Biochemist: How does a nanobody grip a site that mixes greasy side chains with charged and polar ones? It has to cover the first kind without stranding the second. Our target is a bacterial NifU family protein.

Target sequence: MLAAVQEALDAIRPALQADGGDMRILSLDEINGVLDVELMGACGSCPMSTMTLKQGVERILKDRVEGLNEVRAKGIDFDVDPSGF

Starting nanobody: QVQLQESGGGLVQAGGSLRLSCAASERTSIPISMGWFRQAPGREREFLAQIFWDDGRTYYAESVKDRTTISRDNAKNTVYLEMNNLNADDTGIYFCAAIVFEESGRPRFSKYWGQGTQVTVSS

The two are predicted to dock like this:
Amino acid sequence: MLAAVQEALDAIRPALQADGGDMRILSLDEINGVLDVELMGACGSCPMSTMTLKQGVERILKDRVEGLNEVRAKGIDFDVDPSGF
Amino acid sequence: QVQLQESGGGLVQAGGSLRLSCAASERTSIPISMGWFRQAPGREREFLAQIFWDDGRTYYAESVKDRTTISRDNAKNTVYLEMNNLNADDTGIYFCAAIVFEESGRPRFSKYWGQGTQVTVSS
């Protein structure tokens, strides 16, 4: 599972970096299929909302990694109303 | 490659409601999210509402959230905007937008816009 997660992250990272972000693995529970990631970067000037990046990353990882059930982003408060899309 | 087509604009009375729809014609790239913006002449484009495709979670601009609803029809790749209690300040061009992850060329999150539909609120 870890190798598949790394491969999927490598495919996503250029898109994140284009929007001023990046991502790293915090932990992977292969038994329950739970991945913890940290979304990082200079998001104070991000053209895309943090929630949009999280949702995009979650879909792509879950689509590409069999047995992955949940992707959780650390340190991000998603109750904040984004000013843009 | 995503094409967005808004419909439902036109002339409405103050105190009335608008109900807009936006259909996405491309079926090979499912949007991450879809949303609505508007633009009055001489002003910047203003975010109104957003809906996420996978879980249906919604977000609204504070200025309109008390009278605005965004919804979707998964089977039709269509999103809807309903806004009630309209006033003259709601006059403008309303745009549908979508965020799509694309891998052709450089992998990227792309934003697509519809052509816009005019809403005019008369007193």

Structural biologist: The site is mostly helical, with some loop residues. Every structure and outcome here is computed, with no experimental check. Numbering is sequential along each chain, not an antibody scheme. Swaps are always in the binder, and the baseline is the best design so far.

Biochemist: Take Ile32→Met, Asp54→Asn, Ile99→Gln and Pro107→Phe. Ile32 lies against target Gln55, Gly56 and Arg59, Asp54 pairs with that arginine, Ile99 covers target Met48, Thr52 and Phe85, and Pro107 grazes target Pro14.

Structural biologist: This variant is far less likely to bind, by the model, and has no reliable pose. A polar glutamine may suit Ile99's greasy surroundings badly, but no swap is isolated.

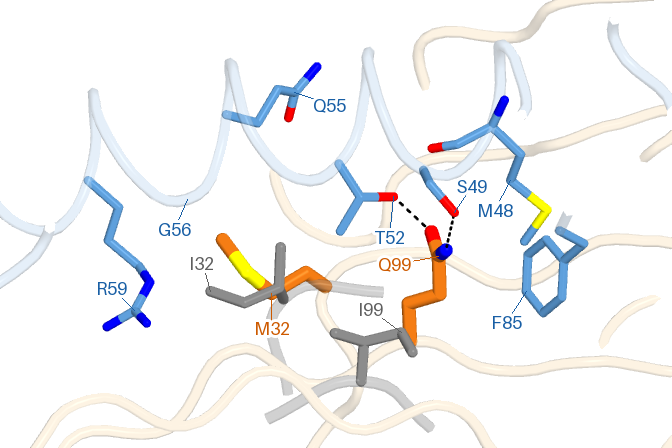
Ile99→Gln and Ile32→Met near target Met48, Thr52, Arg59 and Phe85, with old side chains gray, new ones orange and target residues blue. Throughout, dashed lines are the polar contacts of just the one model drawn; a bond that most other predictions lack is treated as absent in the text.

Biochemist: What about Ser33→Asn in CDR1? The serine hardly reaches target Thr52 and Phe85.

Structural biologist: It outperforms in silico and becomes the baseline. Asn33 hydrogen-bonds to target Thr52, which binder Gln50 releases, and rests against target Phe85. The longer amide probably bridges a gap that serine leaves.

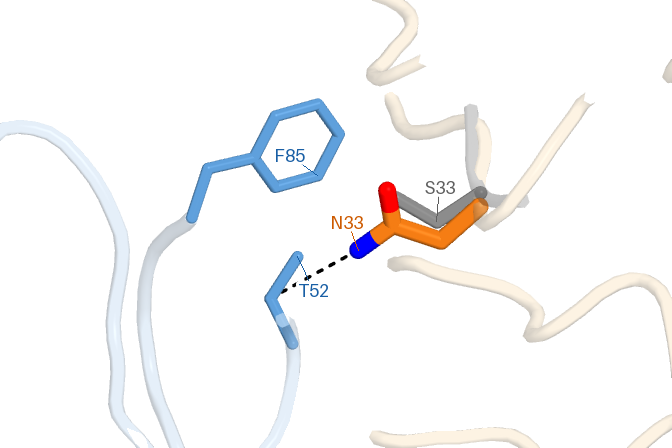
Ser33→Asn beside target Thr52 and Phe85.

Biochemist: And Ile32→Leu, Asn33→Arg, Arg57→Gly and Phe109→Ala? Ile32 meets target Gly56 and Arg59, Asn33 has those new contacts, Arg57 has no steady partner, and Phe109 sits among target Ile12, Ala15, Met48, Leu53, Gly56 and Ile60.

Structural biologist: It comes out far behind in the prediction, with no dependable pose. Emptying the hydrophobic pocket and crowding position 33 are both plausible causes.

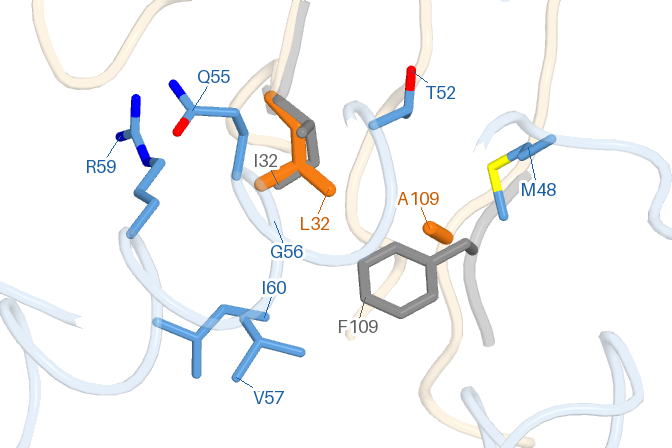
Phe109→Ala and Ile32→Leu laid onto the baseline's pose, near target Met48, Gly56, Arg59 and Ile60.

Biochemist: Suppose that pocket residue in CDR3 changes alone, Phe109→Leu.

Structural biologist: That is a poorer predicted binder. Of the pocket contacts, leucine keeps only target Leu53. Being hydrophobic seems insufficient without the ring's size and reach.

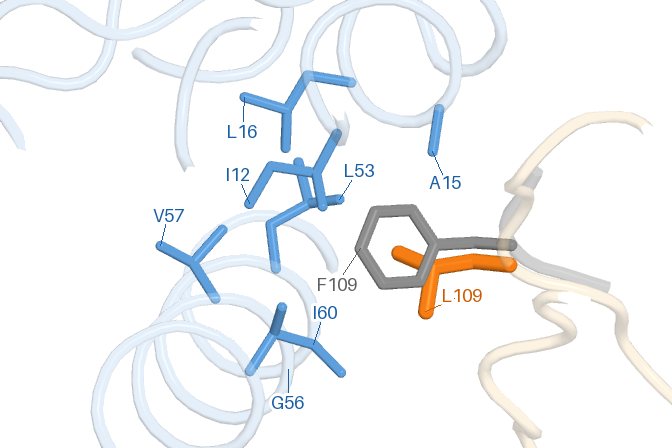
Phe109→Leu among target Ile12, Ala15, Leu53 and Ile60.

Biochemist: Try Tyr59→Arg, Ala97→Val and Phe101→Asp. Tyr59 brushes target Met51 and Val80, Ala97 touches target Phe85, and Phe101 covers target Ala15 and Ile60.

Structural biologist: The variant is far inferior by the score, and its placement is uncertain. Burying aspartate against a nonpolar patch should be costly, though the other swaps may contribute.

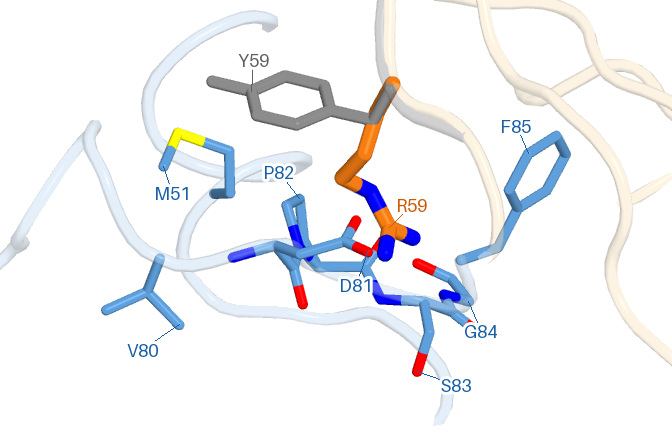
Tyr59→Arg laid onto the baseline's pose, near target Met51, Val80 and Pro82.

Biochemist: How about Gly35→Lys, Ala97→Leu and Ala98→Gly? Ala97 sits against target Phe85, and the other two skim it.

Structural biologist: It underperforms in silico. Lys35 makes only glancing contact, Leu97 and Gly98 make nothing steady, and binder Asn33 and Gln50 lose target Phe85. The longer side chains may crowd that ring's berth.

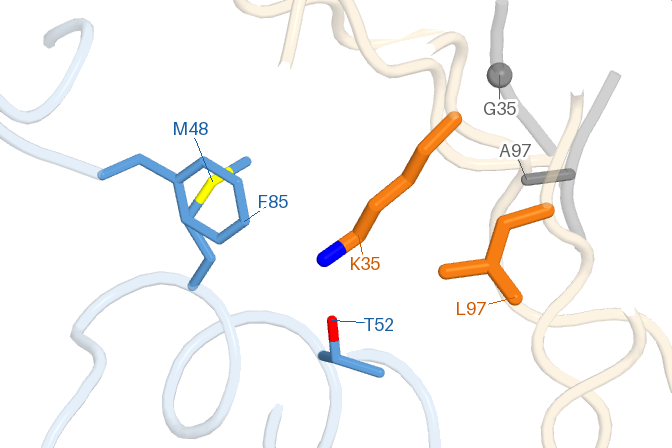
Gly35→Lys and Ala97→Leu near target Met48, Thr52 and Phe85.

Biochemist: Consider Pro31→Gln, Trp53→Glu, Tyr59→Met and Ala98→Met. Pro31's backbone bonds to target Arg59, while the others lightly touch target Arg59, Met51 and Phe85, respectively.

Structural biologist: The prediction is about level, so the baseline stays. The backbone bond survives, Glu53 leans on target Arg59, and both methionines remain peripheral. These positions look tolerant, unless the effects cancel.

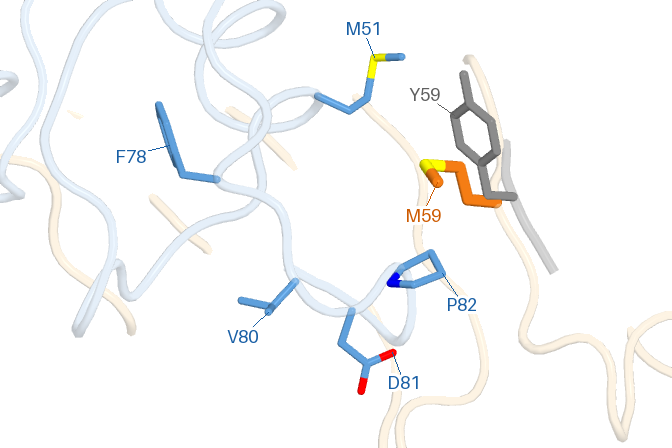
Tyr59→Met near target Met51, Val80 and Pro82.

Biochemist: What of Thr28→Asn, Pro31→Ile and Asp54→Asn? Thr28 has no steady contact, Pro31 makes that backbone bond, and Asp54 now lies on target Arg59 and forms a salt bridge with target Lys62.

Structural biologist: This is a better predicted binder, and all three carry forward. Asn28 stays free, Ile31 keeps the bond, and Asn54 hydrogen-bonds to target Gln55, Glu58 and Lys62. An amide both donates and accepts, which may suit these mixed charges, although the credit cannot be divided.

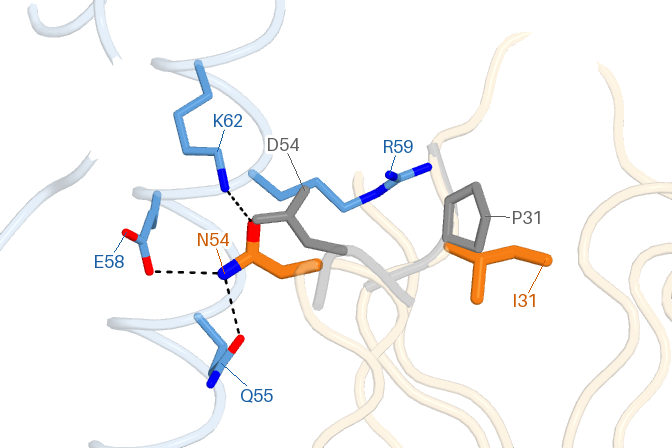
Asp54→Asn and Pro31→Ile near target Gln55, Glu58, Arg59 and Lys62.

Biochemist: Now Asn28→Thr, Ile31→Pro, Asn33→Ala and Asn54→Thr. Asn28 is free, Ile31 bonds to target Arg59, Asn33 to target Thr52, and Asn54 holds that network.

Structural biologist: By the model, it is less likely to bind. Pro31 and Ala33 lose their hydrogen bonds, and Thr54 keeps only the one to target Gln55. The thinner polar network is a likely cause.

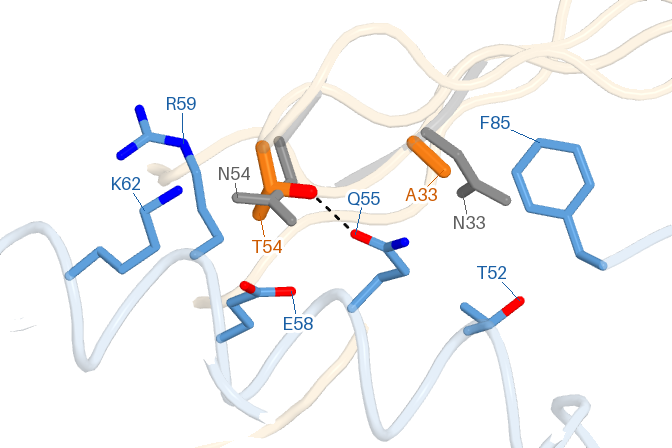
Asn54→Thr and Asn33→Ala near target Thr52, Gln55, Glu58 and Lys62.

Biochemist: And Trp53→Phe in CDR2, where the indole now rests on target Arg59?

Structural biologist: It ties in silico, and tryptophan stays. Phenylalanine rests on the same arginine, so the larger ring apparently adds little.

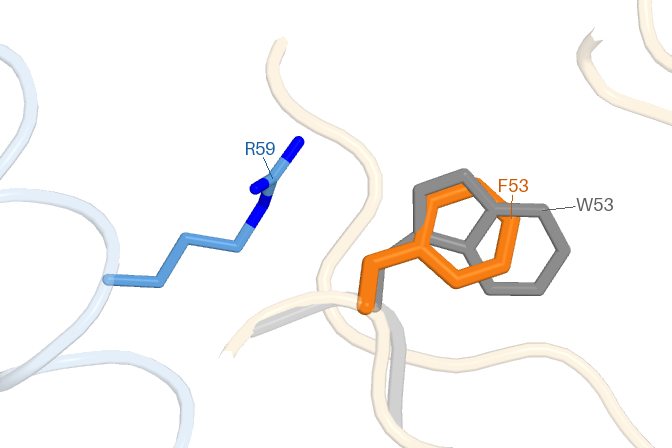
Trp53→Phe beside target Arg59.

Biochemist: Take Ile30→Thr, Tyr59→Arg and Phe101→Gly. Ile30 contacts target Arg59, Tyr59 grazes target Met51, and Phe101 covers target Ile12, Ala15 and Ile60.

Structural biologist: It falls far behind in the prediction, without a trustworthy pose. Losing Phe101's nonpolar cover is a natural suspect, but both variants that remove it also carry Tyr59→Arg.

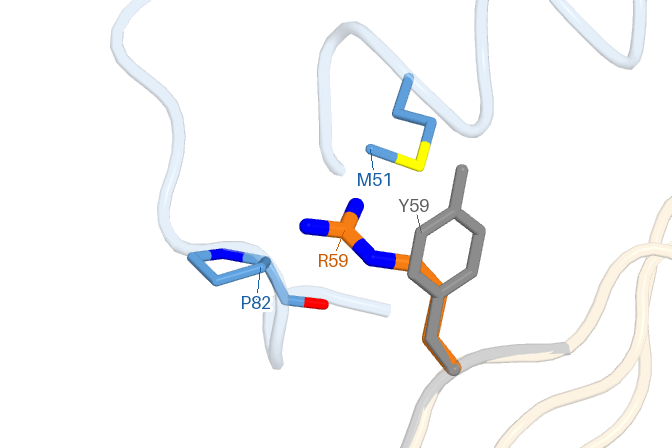
Tyr59→Arg laid onto the baseline's pose, near target Met51 and Pro82.

Biochemist: What does Phe52→Val do? That CDR2 ring spans target Met51, Thr52 and Gln55.

Structural biologist: It is inferior by the score. Valine reaches only target Gln55, and nearby binder Asn54 loses its bonds to target Gln55 and Glu58. The ring probably both covers the helix and positions its own loop.

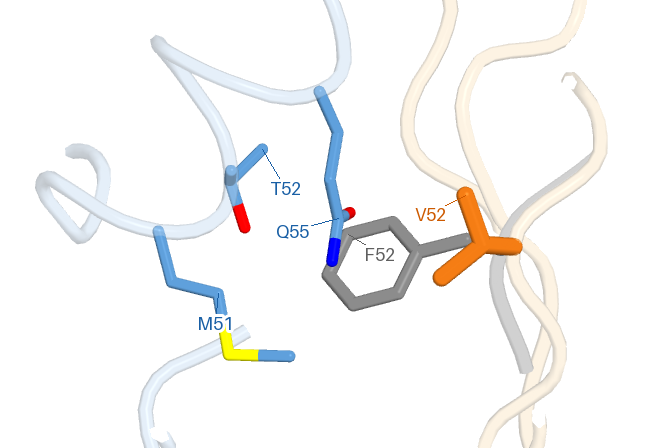
Phe52→Val facing target Met51, Thr52 and Gln55.

Biochemist: Try Asp55→Asn, Arg57→Glu, Ala97→Val and Gly105→Glu. Asp55 hydrogen-bonds to target Gln55, Arg57 skims it, Ala97 touches target Phe85, and Gly105 has no steady partner.

Structural biologist: The variant comes out ahead in the prediction and is the new baseline. Glu57 takes over the bond to target Gln55 from position 55, Val97 sits against target Phe85, and Glu105 stays free. Binder Gln50 gains a bond to the backbone of target Gly84. Valine may fit more snugly, but no swap is isolated.

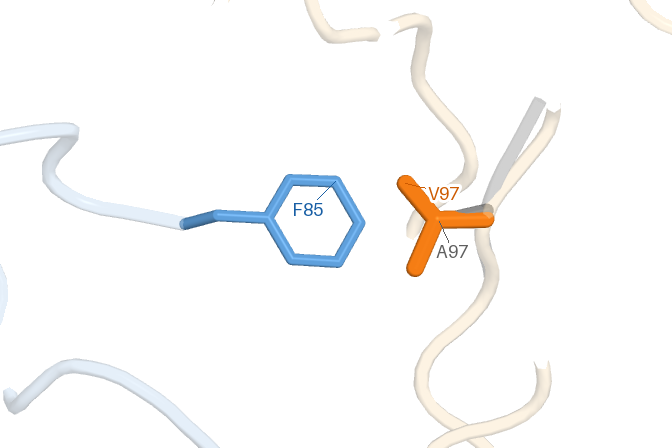
Ala97→Val beside target Phe85.

Biochemist: And Ile32→Phe, in CDR1? The isoleucine now contacts just target Gly56.

Structural biologist: The score is essentially unchanged, so Ile32 stays. The ring adds target Met48, Thr52 and Ile60, while binder Arg108 loses target Ala18. Extra contact need not bring a predicted gain.

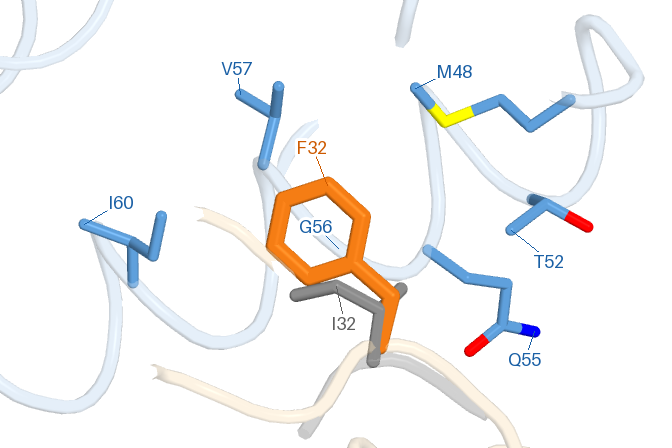
Ile32→Phe among target Met48, Thr52, Gly56 and Ile60.

Biochemist: Consider Asn54→Thr, Glu57→Leu, Ala98→Phe and Lys111→Tyr. Asn54 holds its network and Glu57 bonds to target Gln55, while Ala98 grazes target Phe85 and Lys111 lies against it.

Structural biologist: It underperforms badly in silico. Tyr111 gains target Met48 and a bond to the target Phe85 backbone, but Thr54 and Leu57 lose their hydrogen bonds, and Phe98 finds no steady partner. The polar losses plausibly outweigh the gain.

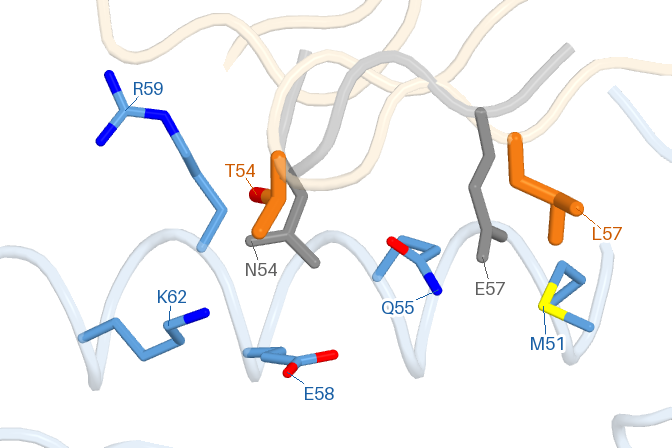
Asn54→Thr and Glu57→Leu near target Met51, Gln55, Glu58 and Lys62.

Biochemist: How about Phe52→Val, Asn55→Gly and Val97→Ala? Phe52 spans target Met51, Thr52 and Gln55, Asn55 brushes that glutamine, and Val97 meets target Phe85.

Structural biologist: That is a much poorer predicted binder. Val52 again keeps only target Gln55, Gly55 has no steady contact, and Ala97 still meets target Phe85. Binder Asn33, Gln50 and Asn54 each lose a bonding partner. The missing ring probably explains part of this.

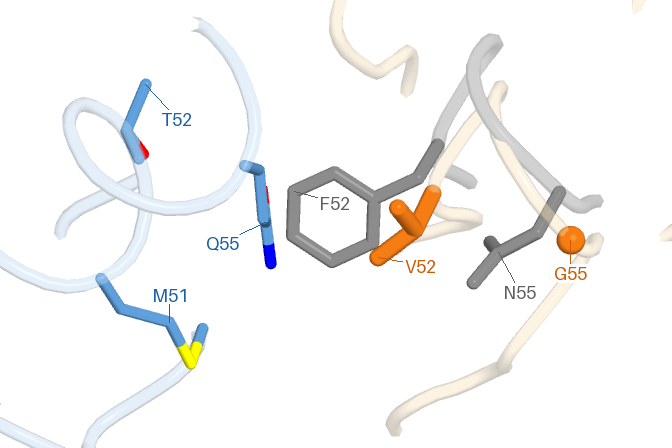
Phe52→Val and Asn55→Gly near target Met51, Thr52 and Gln55.

Biochemist: What of Gln50→Ile, Pro107→Tyr and Phe109→Val? Gln50 engages target Gly84 and Phe85, Pro107 rests on target Pro14, and Phe109 fills its pocket, now including target Leu16 and Pro47.

Structural biologist: The model finds it far less likely to bind and cannot place it reliably. Valine presumably underfills the pocket, as leucine seems to, and isoleucine cannot make Gln50's side-chain bond.

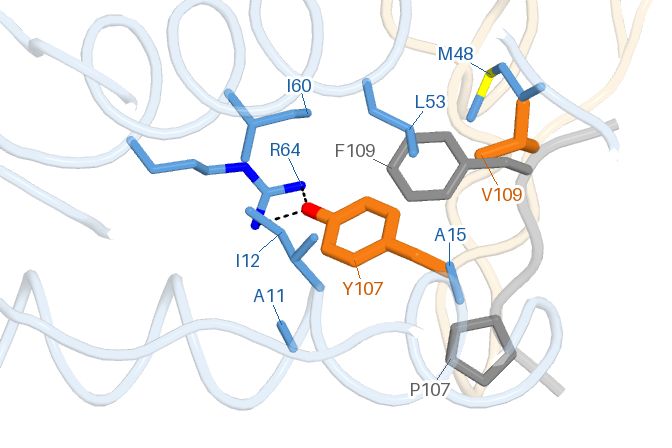
Phe109→Val and Pro107→Tyr near target Ile12, Ala15, Leu53 and Ile60.

Biochemist: And Ile31→Ser, where the backbone bonds to target Arg59?

Structural biologist: It comes out behind in the prediction. The bond persists, while binder Tyr59, Pro107 and Arg108 lose contacts farther away. The local contacts do not explain the result.

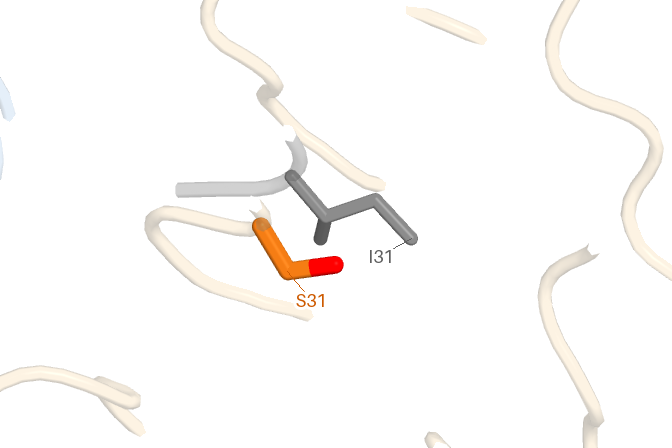
Ile31→Ser, with no target residue close enough to be drawn.

Biochemist: Suppose Phe52→Trp, at the ring over target Met51, Thr52 and Gln55.

Structural biologist: It underperforms in silico. Tryptophan keeps those contacts and adds target Gly84, but binder Asn33 and Glu57 lose their bonds to target Thr52 and Gln55. The bulk may displace its neighbors, making phenylalanine the best fit of the sizes tried.

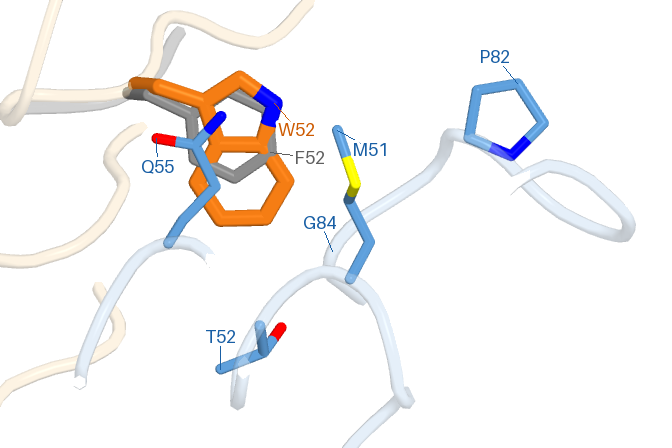
Phe52→Trp near target Met51, Thr52, Gln55 and Gly84.

Biochemist: Which design is best overall?

Structural biologist: The one carrying Thr28→Asn, Pro31→Ile, Ser33→Asn, Asp54→Asn, Asp55→Asn, Arg57→Glu, Ala97→Val and Gly105→Glu. It is a far better predicted binder than the start, with a confidently modelled interface.

Final nanobody: QVQLQESGGGLVQAGGSLRLSCAASERNSIIINMGWFRQAPGREREFLAQIFWNNGETYYAESVKDRTTISRDNAKNTVYLEMNNLNADDTGIYFCVAIVFEESERPRFSKYWGQGTQVTVSS

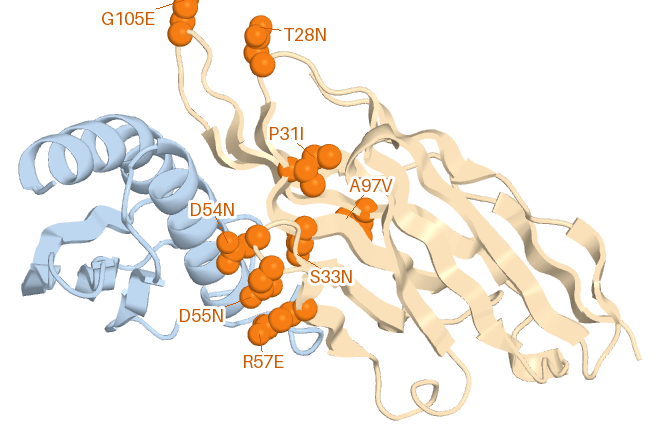
The final complex, target pale blue and binder pale orange, with side chains that differ from the start as orange spheres.

Biochemist: So what does this target want from a binder?

Structural biologist: The predictions favor well-fitted rings surrounded by hydrogen bonds. Binder Phe109 fills the pocket around target Ile12, Leu53 and Ile60, and Phe52 covers target Met51, Thr52 and Gln55. Binder Phe101 extends the nonpolar cover, and Val97 and Ile99 help enclose target Phe85, though their evidence comes from combined swaps.

Among polar contacts, the clearest case is binder Asn33 bonding to target Thr52. The favored design also has Asn54 facing target Gln55, Glu58 and Lys62, Glu57 reaching target Gln55, and isoleucine at 31.

The predictions argue against shrinking Phe109, resizing Phe52 either way, or putting serine at 31. More tentatively, avoid stripping those hydrogen bonds, placing polar groups at 99 or 101, or crowding target Phe85 with long side chains at 35 and 97.